Side-chain changes in a minibinder against a DUF4174 protein

The target is a DUF4174 domain-containing protein from Planctomycetota.

Target sequence: MLTSLTLLLLMDPSVGVQSQQVAANLPTHFTSYTLAYREAQRSKKPLLVVLNPGEESSEVPVHLEDVRKTQQRRKLLERFVVVEIDTSTSHGQTVHKLFENKPLPHVAVIEREQQWQVFRTSRKLQGEDWNKILQTFQNGDRTASLNLDVQLQCPT

Starting binder sequence: DDEDLRDLAEHAARNFMQRAEEDPADAELNRQFYRAFMEARREGASGRALLAVILYYLRRRRRR

Backbone model:
Amino acid sequence: MLTSLTLLLLMDPSVGVQSQQVAANLPTHFTSYTLAYREAQRSKKPLLVVLNPGEESSEVPVHLEDVRKTQQRRKLLERFVVVEIDTSTSHGQTVHKLFENKPLPHVAVIEREQQWQVFRTSRKLQGEDWNKILQTFQNGDRTASLNLDVQLQCPT
Amino acid sequence: DDEDLRDLAEHAARNFMQRAEEDPADAELNRQFYRAFMEARREGASGRALLAVILYYLRRRRRR
Repeated sequence: MLTSLTLLLLMDPSVGVQSQQVAANLPTHFTSYTLAYREAQRSKKPLLVVLNPGEESSEVPVHLEDVRKTQQRRKLLERFVVVEIDTSTSHGQTVHKLFENKPLPHVAVIEREQQWQVFRTSRKLQGEDWNKILQTFQNGDRTASLNLDVQLQCPT
Repeated sequence: DDEDLRDLAEHAARNFMQRAEEDPADAELNRQFYRAFMEARREGASGRALLAVILYYLRRRRRR
């Protein structure tokens, strides 16, 4: 039995694509990977994926509110669908496995054309790194690339 | 739910195959993945089972 109502299809276009969290100044912020990539496909935007450790971990998570502290980065982030995954949840554990259980926090960019992962890093990122990442991938092109592996990848 | 897991599996499988096109060293492994995933999908496998196929081959490709 389907409990979903088709009447929801008549609601305004903001329904169902907005973040489940009401956060000021966030155009699209998801906590479900599935909902996020669906929205990225629909809106033809690149997907910024942040995989964070759970609250009980000693690892320092990426704090998206810090990334948003400058007007430049807030404007750049509007070009992305953003998803933050808590890897301590069942959903987050599955997603983390799909990202090959890379060290946390883990950041990836998925381009808008064919959903290819064009950037991945587990390195701690500073404001300059965030500027470079967001500027490089803001258009969501498959051929965009950023050579930060030597600078951003922790020797492990 | 299972429909969401199947959708996730289809998304992840597409990503797997796109990355496979970049590395000819894994060509046989990637063909094995494609056959296994398509067979499972044709047989009506659950989303969890489809994800399991993906995760198995990701581990195999990662370790080489």

All structures here are predicted by computer, and every outcome is calculated from the modelled interface rather than measured.

The first trial, A12V/R62Y, ranks far lower than the starting design, which remains the template for further changes. In the template, binder A12 rests against target L98, while binder R62 only grazes target E100. The variant cannot be placed reliably on the target. A branched valine may be too bulky beside L98, although its effect cannot be separated from that of the tyrosine.

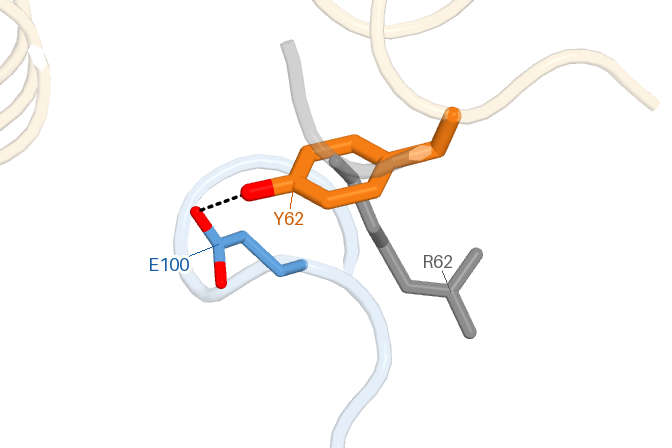
R62Y beside target E100, with the old side chain in gray, the new one in orange and the target in blue. Dashes in these pictures mark polar contacts in a single prediction; a bond that most other predictions lack is treated as absent in the text.

The second trial, D4I/N15T, is computed to be unfavorable. Binder D4 gives up a salt bridge with target R38, and the isoleucine lies against target T34 instead. Threonine at binder position 15 hardly reaches target Q117, where the asparagine packs, and a backbone hydrogen bond between binder L8 and target Y37 disappears. The new packing apparently fails to repay these losses.

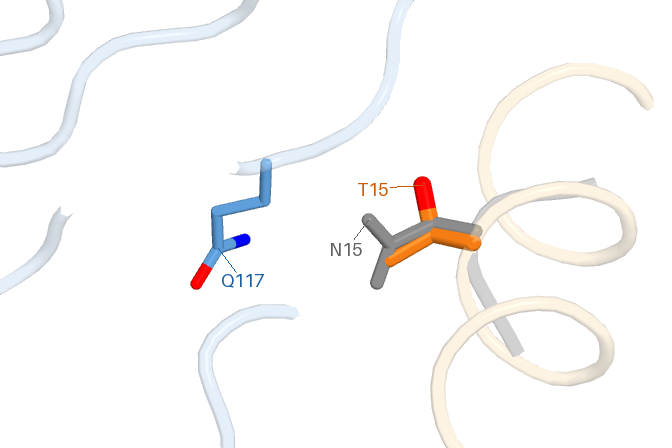
N15T near target Q117, with the old binder superimposed on the new pose.

With H11L/L55E in the third trial, the modelled interaction gets much weaker. In the template, binder H11 lies against target Y33 and Y37 and hydrogen bonds to Y33, while binder L55 covers target K97 and L98. No dependable arrangement emerges for the variant. Leucine cannot supply that hydrogen bond, and glutamate would bring a charge next to nonpolar L98, so either change could be costly.

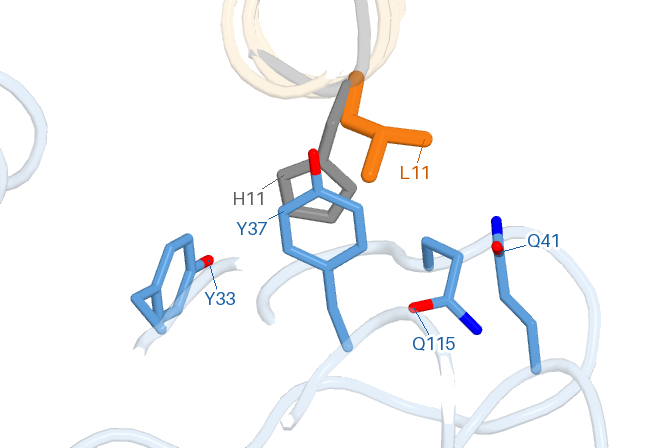
H11L among target Y33, Y37, Q41 and Q115, with the variant superimposed on the earlier pose.

The fourth trial, E43R/L55F, comes out ahead in the prediction, and both changes enter the template. Binder position 43, on the second helix, has no lasting contact with the target before or after. On the third helix, F55 keeps the leucine's partners, target K97 and L98, and binder R62 gains a hydrogen bond to the backbone of target E100. The broader ring may cover L98 and the hydrocarbon stem of K97 more fully, though the trial does not isolate it.

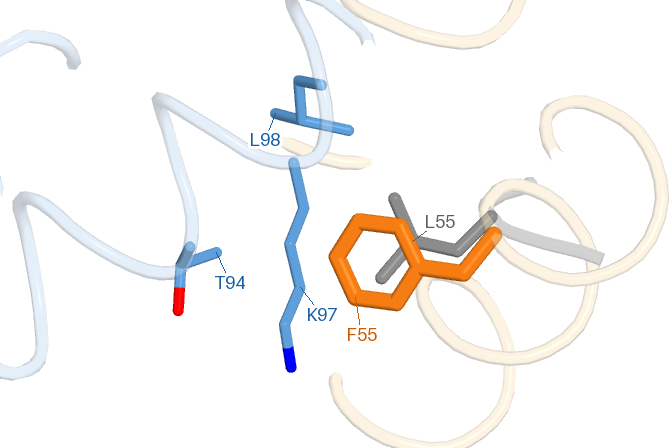
L55F with target T94, K97 and L98.

The fifth trial, A12V/R19K, is computed to be strongly unfavorable. Binder R19 in the template forms a salt bridge with target E100, close to the like charge of target R120. Lysine preserves the charge with less reach, yet the variant finds no convincing position. Both trials containing A12V end this way, which strengthens the suspicion of crowding at target L98 without proving it.

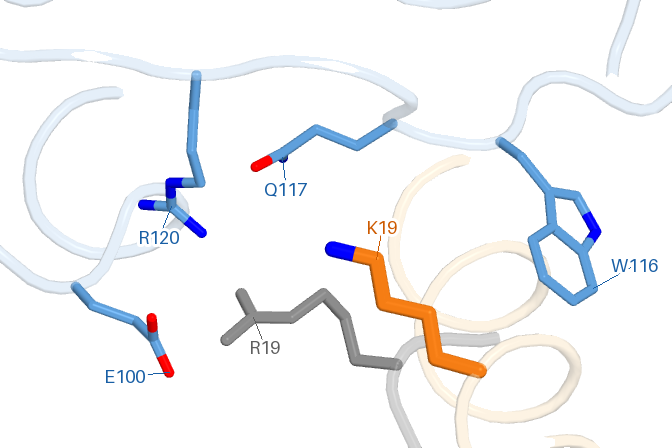
R19K with target E100, W116, Q117 and R120.

In the sixth trial, E21Q/R62Y comes out far behind in the prediction. Binder residue 21 merely brushes target W116 in either form. Binder Y62 leans on target E100 but lacks the arginine's hydrogen bond to its backbone. Elsewhere, binder H11 meets target I110 and binder N15 bonds to the backbone of target Q117, while binder R19 approaches the positive target K102. The lost bond and added repulsion may outweigh the gains, but hardly explain so large a drop.

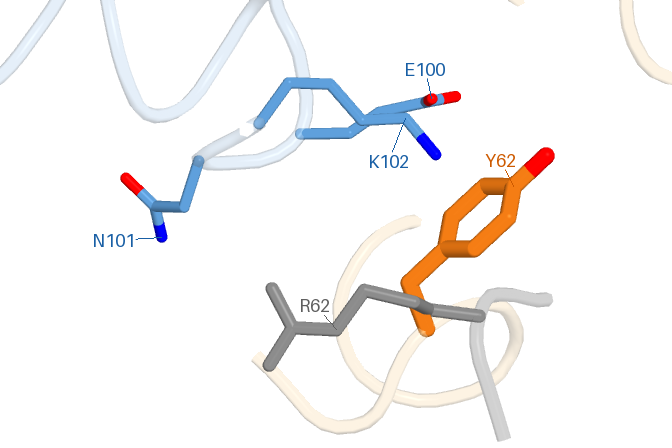
R62Y with target E100, N101 and K102.

The seventh trial, E21Y/F55V, ranks far lower. Binder E21 is peripheral in the template, whereas F55 sits directly on target K97 and L98. Valine is probably too short to cover them, and its branching is less suited to a helix. The variant's placement is too uncertain to confirm this or to exclude an effect of the tyrosine.

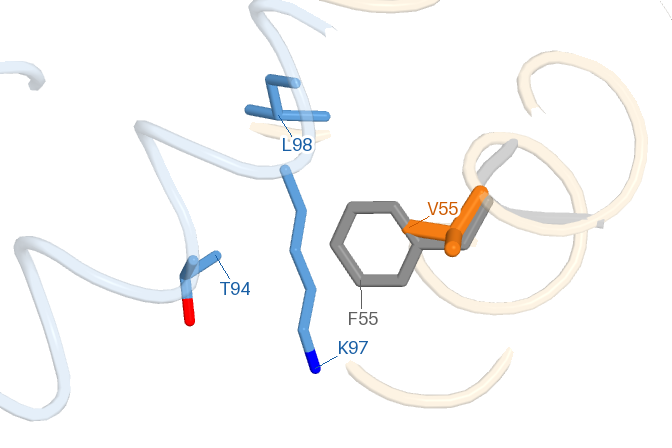
F55V near target T94, K97 and L98, with the variant superimposed on the earlier pose.

The eighth trial brings A12G/N15L, and the modelled interaction gets stronger, so both are carried forward. Glycine at binder position 12 withdraws almost entirely from target L98. At position 15, where asparagine lies against target Q117, leucine reaches the ring of target F99, a natural partner for a nonpolar side chain. Binder Q18 now meets target Q117, binder I54 meets target L98, and binder R61 forms a salt bridge with target E100. Together the changes may let both helices settle more snugly.

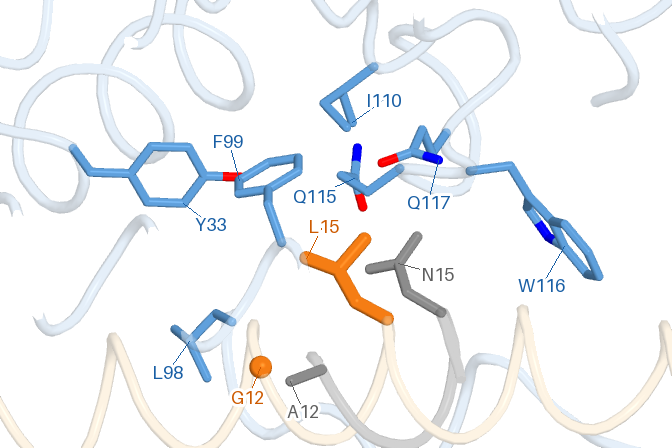
A12G/N15L with surrounding target residues, including Y33, L98, F99 and Q117.

In the ninth trial, D7E/A20G ranks higher and becomes the template. Binder E7 retains the salt bridge and packing with target R38, and trades a backbone hydrogen bond with target Y37 for contact with target T34. Its extra methylene plausibly adds surface while preserving the charge pair. Binder position 20 makes no consistent contact, so any contribution is presumably indirect. Along the same helix, R14 bonds to the backbone of target Q114 and E22 pairs with target R120, although Q18 loses its packing on target Q117 and R19 nears target K102.

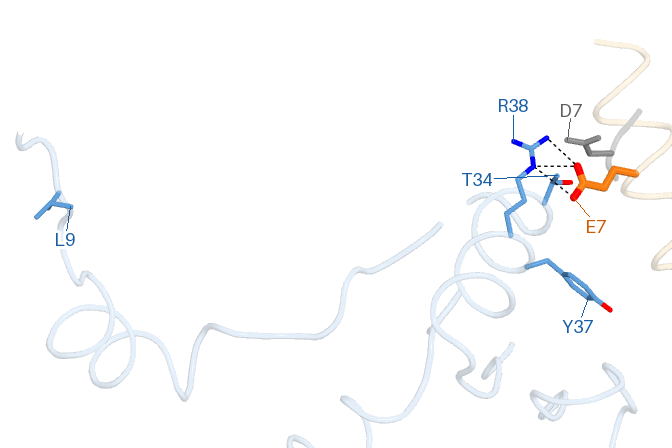
D7E with target L9, T34, Y37 and R38.

The tenth trial, M38Q/L58R, is computed to be highly unfavorable. Binder position 38 stays out of the interface. Binder L58 only skims target K97, L98 and E100, whereas the arginine presses against E100 without forming a salt bridge, and the binder shifts. A long charged residue may fit poorly here, or replacing two nonpolar side chains may disturb the binder's own packing.

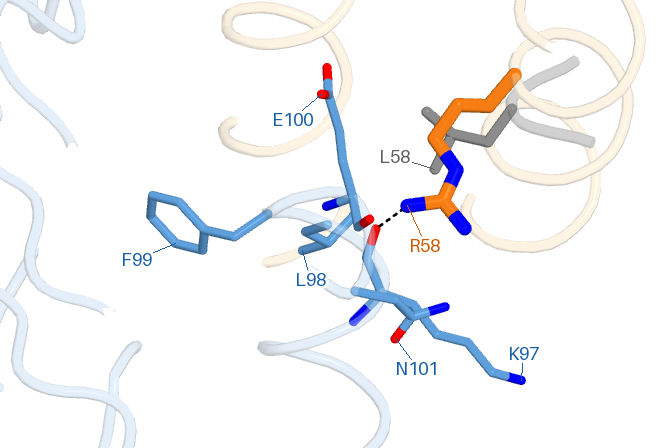
L58R beside the target stretch from K97 to N101.

With F55T/R62Y, the eleventh trial comes out far behind in the prediction. Binder T55 loses the phenylalanine's packing on target K97 and L98, retaining only a faint touch on K97, and the binder moves. Binder Y62 packs against and hydrogen bonds to target E100, where the arginine only grazes target N101. This gain on the loop seems a poor substitute for covering the target helix.

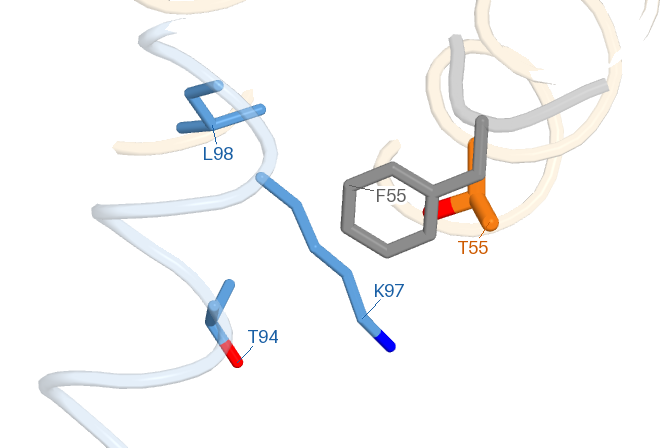
F55T with target T94, K97 and L98.

The twelfth trial, D4Y/L8S, makes the modelled interaction much weaker. Binder Y4 lies on target T34, at the expense of the salt bridge to target R38. Binder L8 spans target Y33 and L98, but serine abandons both for a hydrogen bond to T34, and the binder sits differently. A charge pair and a hydrophobic contact vanish together, and either loss could matter.

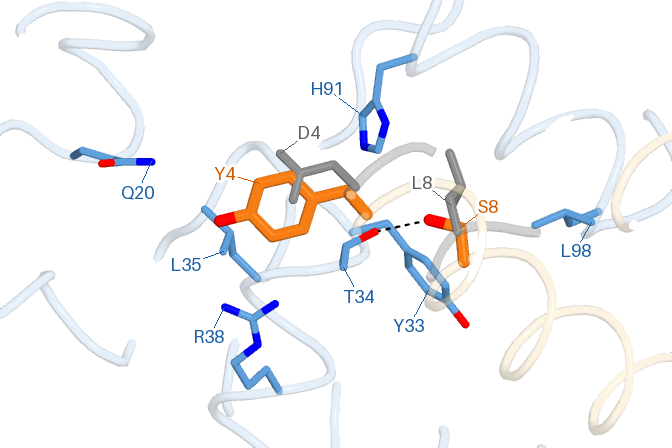
D4Y/L8S with nearby target residues, including Y33, T34, R38 and L98.

In the thirteenth trial, L8K/H11V ranks far lower. Binder K8 leaves target Y33 and L98 for T34, H91 and T94, hydrogen bonding to H91. Binder V11 still touches target Y33 and Y37, but binder R14 loses its bond to the backbone of target Q114. As with serine, a polar residue at position 8 finds other partners, which suggests that a hydrogen bond does not replace the leucine's nonpolar fit. The smaller valine may also contribute.

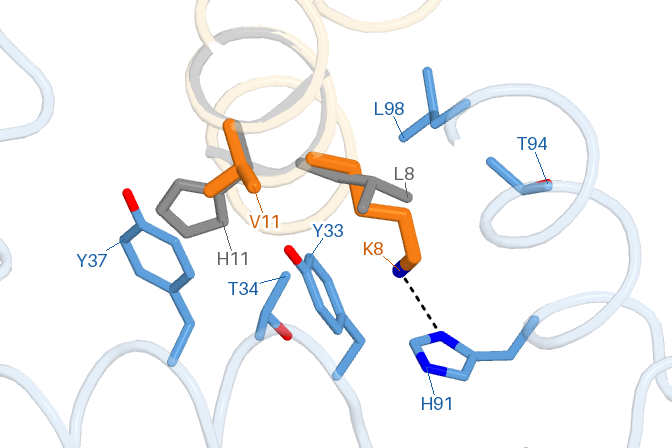
L8K/H11V near target Y33, Y37, H91 and L98, with the old binder superimposed on the new pose.

The fourteenth trial, R19E/R62K, is computed to be unfavorable. Reversing the charge at binder position 19 gains a salt bridge with target R120 and a hydrogen bond to target Q117, but turns attraction to target E100 into repulsion. Binder E22 also loses its own bridge to R120, and binder K62 lacks the arginine's slight contact with target N101. With both charges nearby on the target, the reversal appears to move the conflict without resolving it.

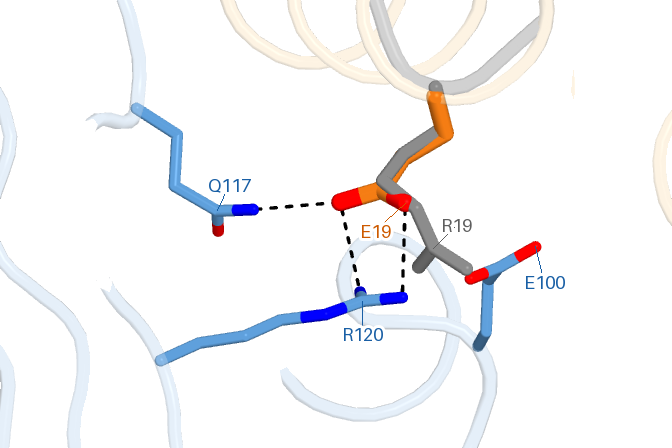
R19E near target E100, Q117 and R120, with the old binder superimposed on the new pose.

In the fifteenth trial, L51M/R61K comes out behind in the prediction. Binder M51 keeps target L98 but loses target T94, while binder K61 preserves the salt bridge with target E100. On the binder's first helix, H11 and R19 gain hydrogen bonds, but R14 parts from target Q114 and E22 from target R120. Leucine may fit better than flexible methionine, though such mixed contacts point to no single cause.

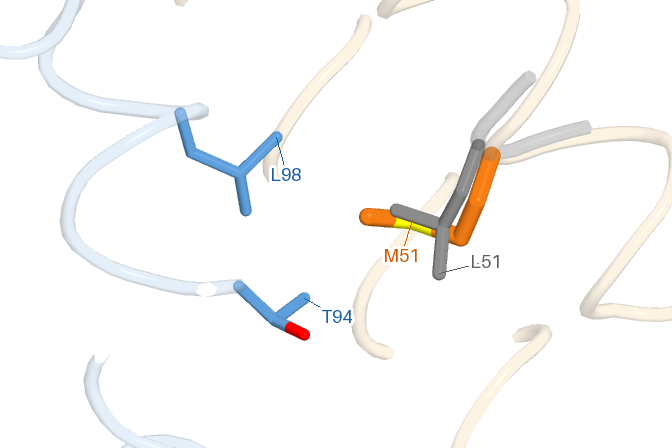
L51M with target T94 and L98.

The sixteenth trial, E7V/I54G, ranks far lower. Binder V7 rests on target T34 and Y37 but cannot pair with target R38, which binder E3 now engages. Binder G54 loses the isoleucine's contact with target L98. The binder shifts, and despite some new contacts, its Q18 and E22 lose their links to target Q115 and R120. Glycine may leave a gap and loosen the third helix, but the lost charge could matter too.

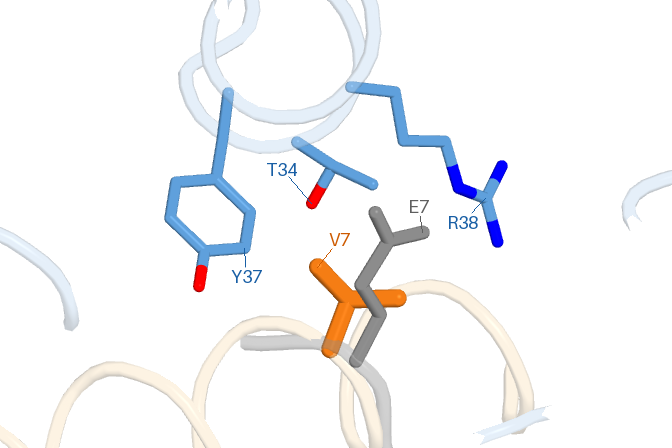
E7V near target T34, Y37 and R38, with the old binder superimposed on the new pose.

The best design is the template from the ninth trial, carrying D7E/A12G/N15L/A20G/E43R/L55F. It ranks far higher than the starting design, and its interface is predicted with confidence.

Final binder sequence: DDEDLRELAEHGARLFMQRGEEDPADAELNRQFYRAFMEARRRGASGRALLAVIFYYLRRRRRR

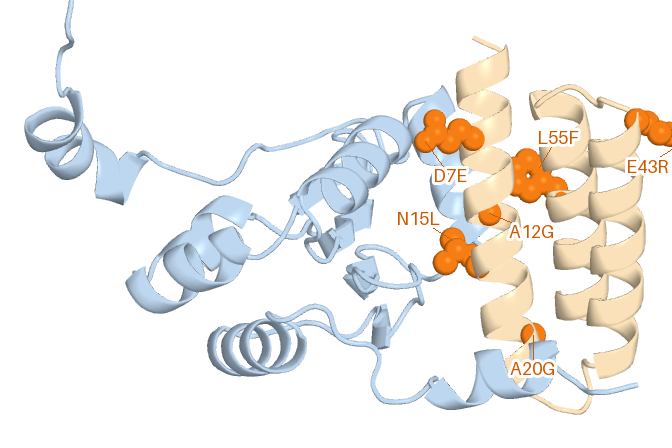
The final complex, with the target in pale blue, the binder in pale orange and the side chains that differ from the start as orange spheres.

Against this target, the predictions favor a binder whose first and third helices surround target L98 with nonpolar side chains: leucine at binder positions 8, 15 and 51, isoleucine at 54 and phenylalanine at 55. These also reach target Y33, T94, K97 and F99. A very small residue appears to suit binder position 12, and histidine at 11 lies against target Y33 and Y37.

Around this core, the favored contacts are polar. Acidic binder residues at 4 and 7 face target R38, arginines at 19 and 61 face target E100, and glutamate at 22 faces target R120. Binder R14 and Q18 hydrogen bond to the backbone of the target loop from Q114 to Q117.

The predictions disfavor binders with a polar residue at 8, valine at 12, glycine at 54, a small or charged residue at 55, arginine at 58 or tyrosine at 62, as well as those that remove the acid at 4 or 7 or reverse the charge at 19. Since the changes all come in pairs, each preference is an inference, best supported where it recurs, as it does for the nonpolar cover over target L98.